# Side-chain requirements of a nanobody against Hahella glutamate racemase

A surface that mixes nonpolar side chains, charged groups and exposed backbone poses a chemical problem: a binder must displace water from the greasy parts without leaving polar groups buried and unpaired. The site studied here, formed by helices and loops of glutamate racemase from Hahella, presented such a mixture to a nanobody.

Target sequence: MMANAHETKGPVAPALIIDSGSGGLSIWGHIRRHTPWLPTLYLADFGFYPYGDKSEQEIETRVRHIVEQVCECYPAQLIVVACNTASTVVLDHLRARFQQPVVGVVPAIKTAATHTKKQVIGLLATQGTVRRAYTDELIRDFARHCQVIKVGAPDLVQWGEDWVRGRSPDMARLRGVIQPFLEAEADQVVLGCTHFPLLKPFLYQLAPDINWVDSGEAIARRVAYLLQAQQSEGGEESTSHRAFYSGDKQDSEWERGAMALGFSSAEQIAL

Starting nanobody sequence: QVQLVESGGGLVQPGRSLRLSCAASGYTLSEKVVAWYRQAPGKQRELVASIFFNGNTYYADSVKGRFTISRDNGKNTVYLQMNSLKPEDTAVYYCNVILLGYWGQGTQVTVSS

Here is the predicted structure of the unmutated complex.
């Protein structure tokens, strides 16, 4: 085949980013920085939220349905599953069903363990994540040489959702949540829920000597690598970023928040 | 291309005031989440103040009551009014549109006798 990228200069197909709520917006931000030419579709699945209390079969069915429905209207070239819970369940199924590359989220325990100088690291996550055997396996595999302080903090998910809607977190309560890391003198803390990087500026205000590690940079690099043959000049402001959310009720605060973060539209959709 | 330009820094005596400006070109700051950060030598950047799209504000404890963040949509500018300056406020001050990754080059504030 004599094909060169030059003869296929139609509109660039977007990446579809799926999360159960607002947590994937931190990953979206990293993707925008790394591939500014790449259009994006972001879906917050508030209608099925939270994913953590659903069966694996329910999550698989829901995420596949989302991909099918959204791509019917807005064909995407790449799928990002920006939810930790969903990533542990759906990646192989999506890869078997769809031709697009599928990128998931993995907690950055290896990165933190590699970069710690004190061999004391933290994991800030939901209670369910803290208690999972999978989490213990990651620690055993990559952080055996470290003391690992695990903190389950489910309230921070809602504070991340609140932040998108224009509300700052309660700093006294946030300080209480991270106090075990400060007392143990951890120098690296893994943000094991995609909502928590939304709160990074407040975390750094409370604990500037801790490196708060998320997976967004690695995910964005993976997206850039997978799309490297398509690289465009510039991160044009004409690049389209569209947000969607599911659920029964219109959420005007979230719509305004998404628009304030840089989406050109934020629309409720039926799924 | 989006550019953010901070201005208004300088050398001042303790107890005095400065007003920092963050002006944007190629981008509209109205209805955005804009923050001021500062970075002292050898330290990480720290959040100083934020103004949300809905008018809500946040201030770090170290500056609360002394600093005020505000927005002038007609001039496409966000301000940081800094009163009762202390030597501990010495830093390079940056404005930022949160999550979009737009940063200015910073403006130096030095508070010393």
């Amino acid at each position: 085949m004599m094909a060169n990228a030059h003869e296929t200069k139609g509109p660039v197909a977007p990446a579809l980013i799926i999360d159960s709520g607002s947590g994937g917006l931190s990953i979206w931000g990293h993707i925008r920085r790394h591939t500014p030419w790449l259009p994006t579709l972001y879906l917050a699945d508030f209608g099925f939220y939270p994913y953590g209390d659903k069966s694996e079969q329910e999550i698989e069915t829901r995420v596949r349905h989302i991909v099918e429905q959204v791509c019917e209207c807005y064909p995407a070239q790449l799928i990002v599953v920006a939810c930790n819970t969903a990533s542990t369940v759906v990646l192989d199924h999506l890869r078997a069903r769809f031709q697009q590359p599928v990128v998931g989220v993995v907690p950055a325990i290896k990165t933190a363990a590699t970069h710690t100088k004190k061999q004391v690291i933290g994991l800030l996550a939901t209670q369910g994540t803290v208690r999972r055997a999978y989490t213990d396996e990651l620690i055993r595999d990559f952080a055996r040489h470290c003391q690992v302080i695990k903190v389950g903090a489910p309230d921070l998910v809602q504070w991340g959702e609140d932040w998108v809607r224009g509300r700052s977190p309660d700093m006294a309560r946030l300080r209480g949540v991270i106090q075990p890391f400060l007392e143990a003198e951890a120098d690296q803390v893994v943000l094991g829920c995609t909502h928590f990087p939304l709160l990074k500026p407040f975390l750094y205000q409370l604990a500037p000597d801790i490196n708060w590690v998320d997976s967004g940079e690695a995910i964005a690099r993976r997206v850039a690598y997978l799309l490297q043959a398509q690289q465009s000049e510039g991160g044009e402001e004409s690049t389209s970023h569209r947000a969607f959310y599911s659920g029964d009720k219109q959420d005007s605060e979230w719509e305004r928040g998404a628009m304030a973060l840089g989406f050109s539209s934020a629309e409720q959709i039926a799924l | 291309q989006v550019q953010l330009v901070e201005s208004g820094g300088g050398l001042v005596q303790p107890g005095r005031s400065l007003r920092l400006s963050c002006a944007a070109s190629g981008y509209t700051l109205s209805e955005k989440v804009v923050a001021w950060y500062r970075q002292a030598p050898g330290k990480q950047r720290e959040l100083v103040a934020s103004i949300f799209f809905n008018g809500n504000t946040y201030y770090a404890d170290s500056v609360k009551g002394r600093f005020t963040i505000s927005r002038d949509n007609g001039k496409n500018t966000v301000y940081l009014q800094m009163n009762s300056l202390k030597p501990e406020d010495t830093a390079v001050y940056y404005c930022n549109v949160i999550l979009l990754g737009y940063w200015g080059q910073g403006t130096q504030v030095t508070v010393s006798s």

Residues were numbered sequentially along each chain, without an antibody numbering scheme. Each trial mutated the best design so far, termed the reference, and was compared with it. All structures and outcomes came from computational prediction, and none was measured in an assay.

In the starting model, the binder's second complementarity-determining region (CDR2) lay against the target loop G166 to S168. CDR3 reached target L25, W28, R32, W163 and L261, CDR1 touched target A260, and the framework met the region around target P201.

## CDR2 and its neighbours at the target loop

In trial 1, the predicted effect of V33->F/Y58->N on binding was neutral. Binder V33 had only grazed target W163 and A260, whereas the larger phenylalanine rested against both and reached L261. Binder N58 kept the tyrosine's contact with target F202 but gave up S168 and M171. Elsewhere, binder N54 gained a hydrogen bond to the target G166 backbone, while some framework contacts disappeared. Gains and losses may have cancelled, and the starting design remained the reference.

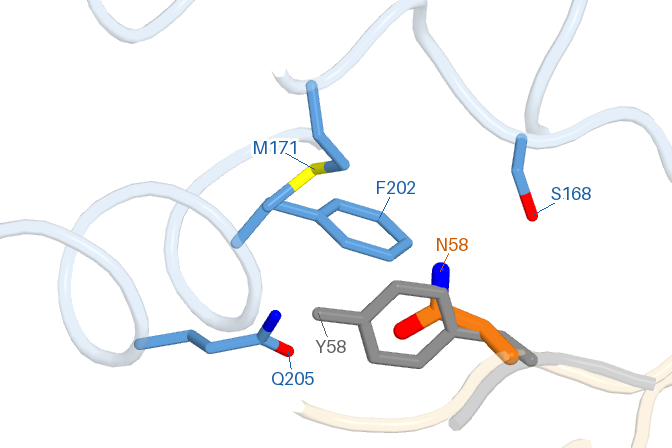
Binder Y58->N, with the old side chain in gray, the new one in orange, and target S168, M171, F202 and Q205 in blue. In every panel, a dashed line is a polar contact in that particular model; the text goes by what most predictions agree on, which may be fewer bonds.

Trial 2 gave reason to expect that E31->L/N54->K/Y102->K made binding much weaker. The variant could not be placed reliably, so its contacts were unknown. In the reference, binder E31 lay near target A260, binder N54 near target R165 and R256, and binder Y102 hydrogen-bonded to target R32. Both lysines could have been repelled by these arginines, although no mutation was tested separately.

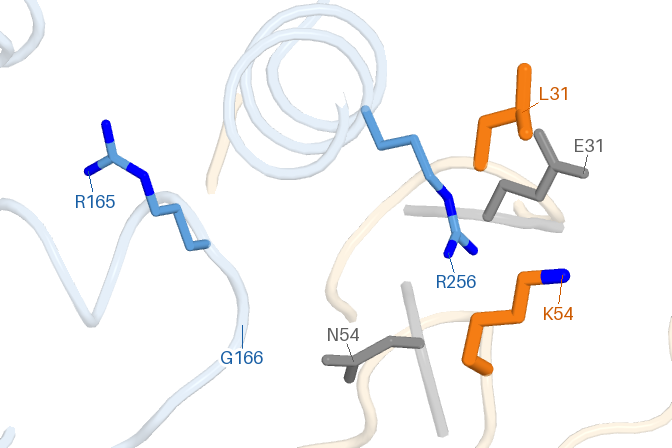
Binder N54->K and E31->L, laid onto the reference pose, with target R165, G166 and R256.

In trial 3, predicted affinity following V33->F/F52->M/Y58->N turned out higher. Binder F52 had contacted target W163, G166 and S168, and the methionine instead followed the loop along G166, R167 and S168. Binder F33 lay against target W163, V164, A260 and L261. Binder N58 and the backbone of Y59 hydrogen-bonded to target Q205, and binder N54 again bonded to target G166. Only F52->M distinguished this variant from that of trial 1, so it made the difference in this background, perhaps because a flexible thioether fitted the loop better than a rigid ring. All three mutations were carried forward.

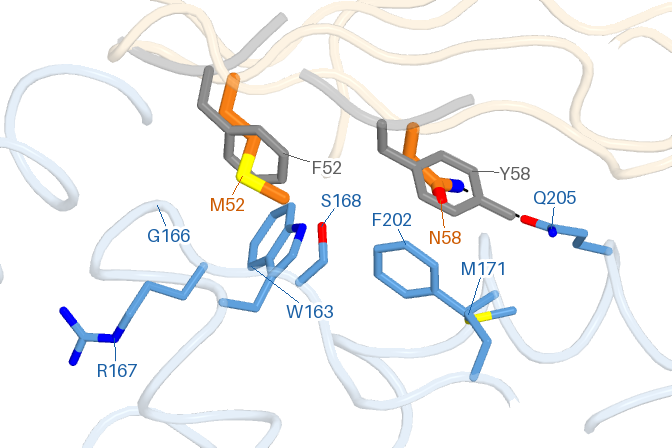
Binder F52->M and Y58->N, with target W163, the G166 to S168 loop, F202 and Q205.

In trial 4, modelled binding after N54->D was far worse than that of the reference. Binder N54 had rested on target G166 and hydrogen-bonded to its backbone, but the variant yielded no dependable pose. Aspartate has nearly the shape of asparagine, yet it lacks the amide's hydrogen-bond donor and costs more to remove from water. Either difference could have outweighed any attraction to nearby target arginines.

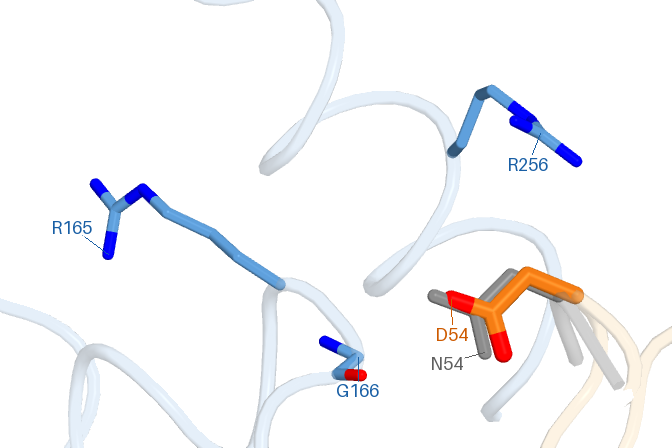
Binder N54->D, superimposed on the reference pose, with target R165, G166 and R256.

In trial 5, the interaction made by the G26->P/F53->I variant was predicted to lose much of its strength, and its geometry was uncertain. Binder G26 had made no persistent contact, while F53 had bridged target R165 and G166 to the helix bearing R256, G257 and A260. Isoleucine may have been too short for that span, but proline could also have distorted CDR1.

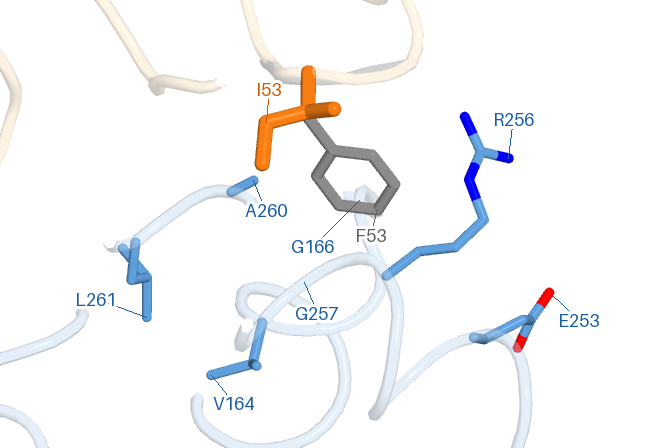
Binder F53->I, laid onto the reference pose, with target G166, R256, G257 and A260.

## The periphery of the binding loops

In trial 6, the computed effect of L29->I/G55->D was an improvement over the reference. Neither binder position touched the target steadily before or after mutation, and the only new contact joined framework E46 to target P208. The contacts therefore offered little explanation, and neither mutation could be credited alone. Both entered the reference.

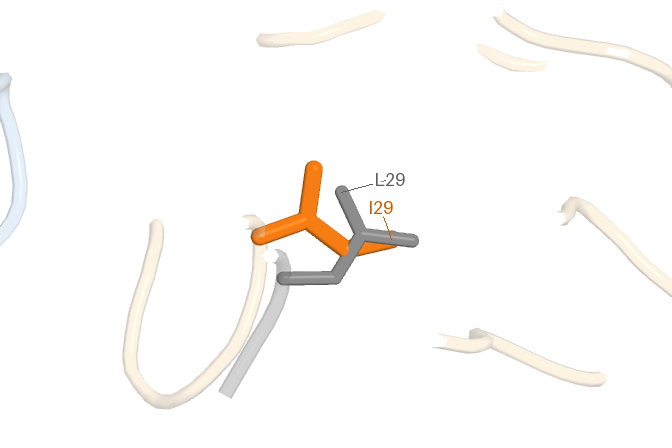
Binder L29->I, with no target residue close enough to be drawn.

## CDR3 and the surface around target W163

Trial 7 gave grounds to expect that T28->A/E31->Q/L100->D greatly weakened binding. No reliable arrangement of the complex emerged. Binder T28 and E31 had made little or no contact, whereas L100 had lain against target W28 and R32. A short carboxylate would replace that packing poorly, even beside an arginine, making L100->D a plausible but unproven cause.

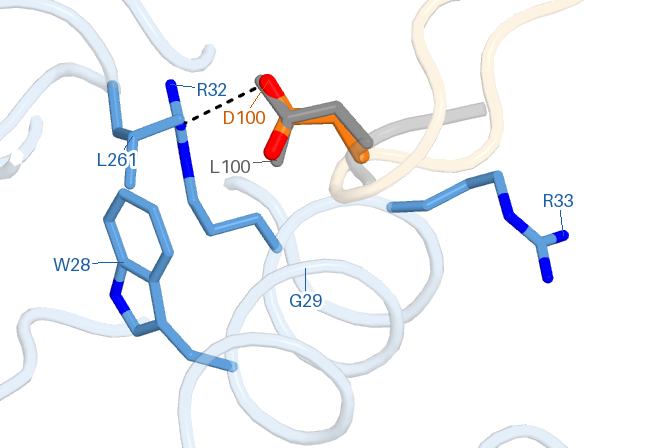
Binder L100->D, with target W28, G29, R32, R33 and L261.

In trial 8, computed affinity following L99->Q turned out far lower. Binder L99 had nestled among target L25, S26, L198 and L261. Glutamine retained the backbone hydrogen bond to target R33 and added a bond to the backbone of target L25, but of the original packing only that with L261 survived. A salt bridge between binder D61 and target R175 also vanished. The added hydrogen bond apparently could not repay the cost of placing an amide in a largely nonpolar pocket.

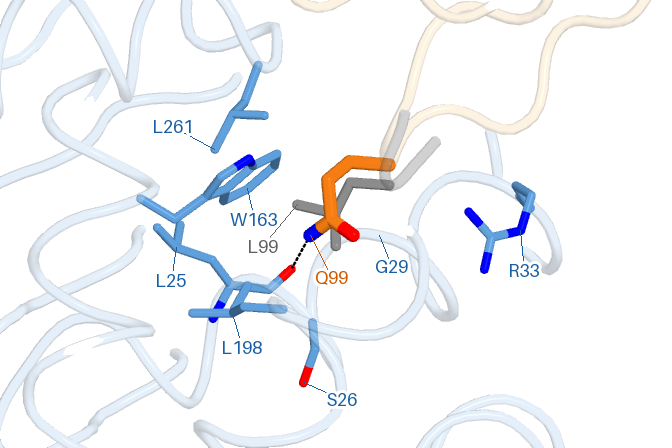
Binder L99->Q, with target L25, S26, R33, L198 and L261.

In trial 9, predicted binding after F33->I/M52->Y was much worse than that of the reference. Binder F33 had covered target W163, V164, G257, A260 and L261, of which isoleucine reached only W163. Binder Y52 hydrogen-bonded to target W163 and S168 but left R167, and binder N54 no longer packed against target G166. Lost nonpolar coverage, the return of a rigid ring at position 52, or both may have been responsible.

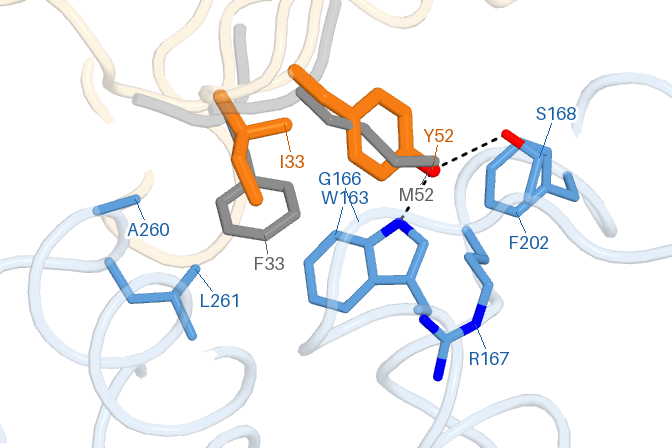
Binder M52->Y and F33->I, with target W163, G166 to S168, A260 and L261.

In trial 10, the interaction made by the L99->I variant was predicted to gain strength. Binder residue 99 exchanged contacts with target L25 and L198 for contacts with W28 and W163, while keeping S26, L261 and its backbone hydrogen bond to R33. Isoleucine is as large and as nonpolar as leucine but branches closer to the backbone, so the gain probably reflected a better fit against the two tryptophans. This variant became the reference.

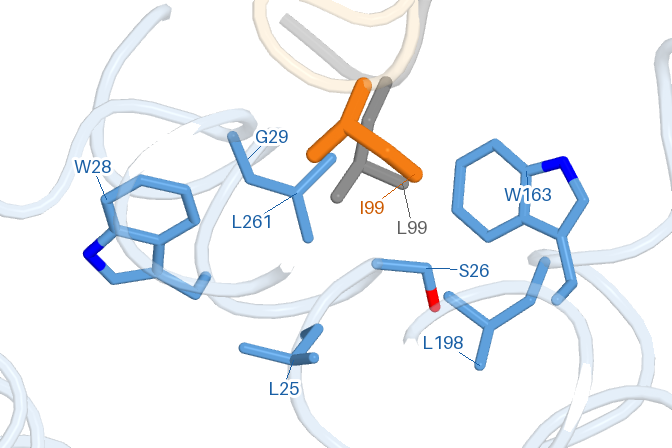
Binder L99->I, with target L25, S26, W28, W163, L198 and L261.

## Between the target loop and the A260 helix

In trial 11, the modelled effect of F53->I/N54->L/Y59->D was a large reduction in binding. Binder I53 held on to target R165 and G166 but lost R256, G257 and A260, consistent with the shorter reach suggested in trial 5. Binder L54 lost the hydrogen bond to target G166, D59 lost the backbone bond to target Q205, and binder M52 drew away from part of the loop. The damage was spread across CDR2 and could not be assigned to one mutation.

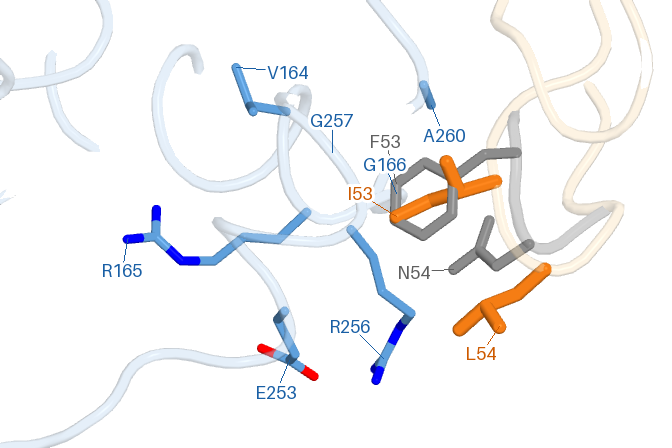
Binder F53->I and N54->L, with target R165, G166, R256, G257 and A260.

Trial 12 gave reason to expect that F53->P made binding far weaker. Proline retained only target A260, abandoning R165, G166, R256 and G257. This single mutation showed that binder position 53 mattered in its own right. The small ring presumably could not bridge loop and helix, and it may also have strained the CDR2 backbone.

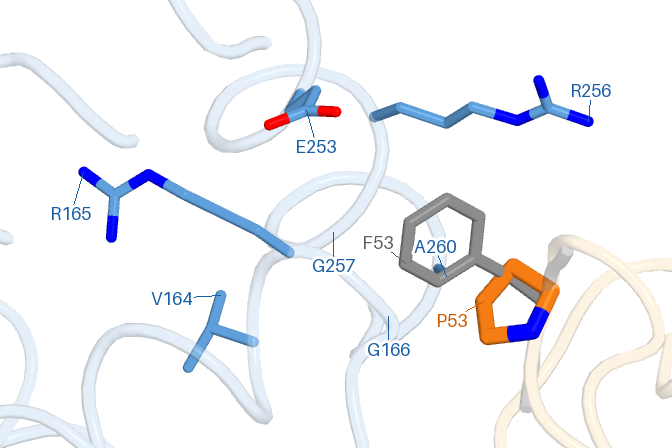
Binder F53->P, with target R165, G166, R256, G257 and A260.

In trial 13, predicted affinity following Y27->F/F33->K/F53->L turned out much lower, and the complex could not be modelled with confidence. Binder Y27 had only skimmed the target, whereas F33 and F53 had converged on target G257 and A260. Lysine would have brought a charge against target W163, V164 and L261, and leucine would have removed a flat aromatic face. Either might have accounted for the loss.

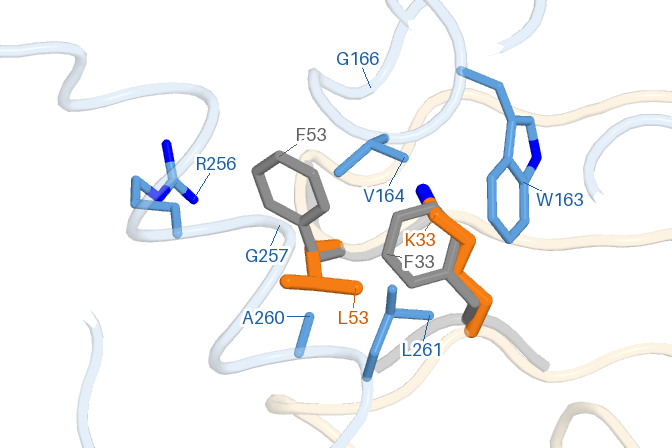
Binder F33->K and F53->L, overlaid on the reference pose, with target W163, V164, G257, A260 and L261.

In trial 14, computed binding after F33->Y/L100->F/G101->R was far poorer than that of the reference. Without a trustworthy pose, explanations rested on the earlier contacts. Tyrosine would have added a hydroxyl to the nonpolar surroundings of binder F33, and phenylalanine might have crowded target W28 and R32. Arginine would have placed a like charge where binder G101 had approached target R33. The trial did not separate these possibilities.

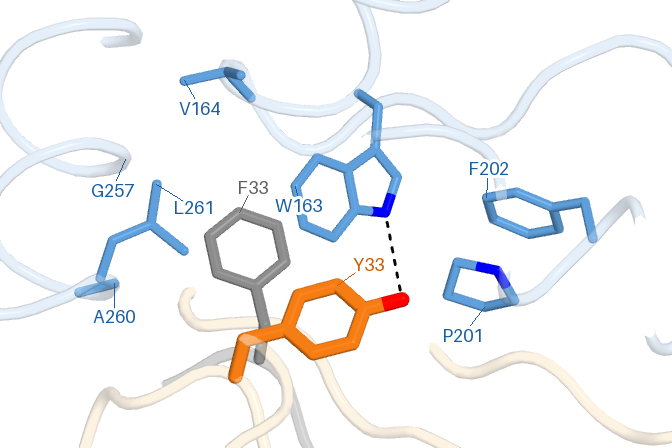
Binder F33->Y, with target W163, V164, G257, A260 and L261.

## The interface as a whole

The best design was that of trial 10, which carried L29->I/V33->F/F52->M/G55->D/Y58->N/L99->I. It was predicted to bind far better than the starting nanobody, and its interface was modelled with confidence.

Final sequence: QVQLVESGGGLVQPGRSLRLSCAASGYTISEKFVAWYRQAPGKQRELVASIMFNDNTNYADSVKGRFTISRDNGKNTVYLQMNSLKPEDTAVYYCNVIILGYWGQGTQVTVSS

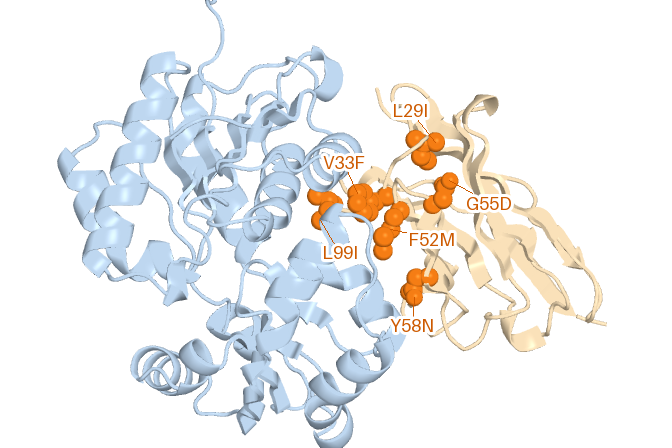
The final complex, with the target in pale blue, the binder in pale orange, and side chains that differ from the start as orange spheres.

The predictions favored a closely fitted nonpolar core. On the binder, this meant phenylalanine at 33 against target W163, V164 and L261, phenylalanine at 53 between the target loop and helix, isoleucine at 99 against target W28 and W163, and leucine at 100 beside target W28 and R32. Along the target loop, they favored flexible methionine at binder position 52 and a neutral amide at 54 to bond with the target G166 backbone. The evidence was most direct for positions 52, 53, 54 and 99. Support for F33, L100, I29, D55 and N58 came only from combined mutations.

The predictions disfavored a polar side chain at binder position 99, a carboxylate at 54 and proline at 53. Less directly, they argued against shrinking either phenylalanine, adding charge to the core, or placing cations beside the target's arginines. New hydrogen bonds did not rescue predicted binding in the variants that gave up core packing.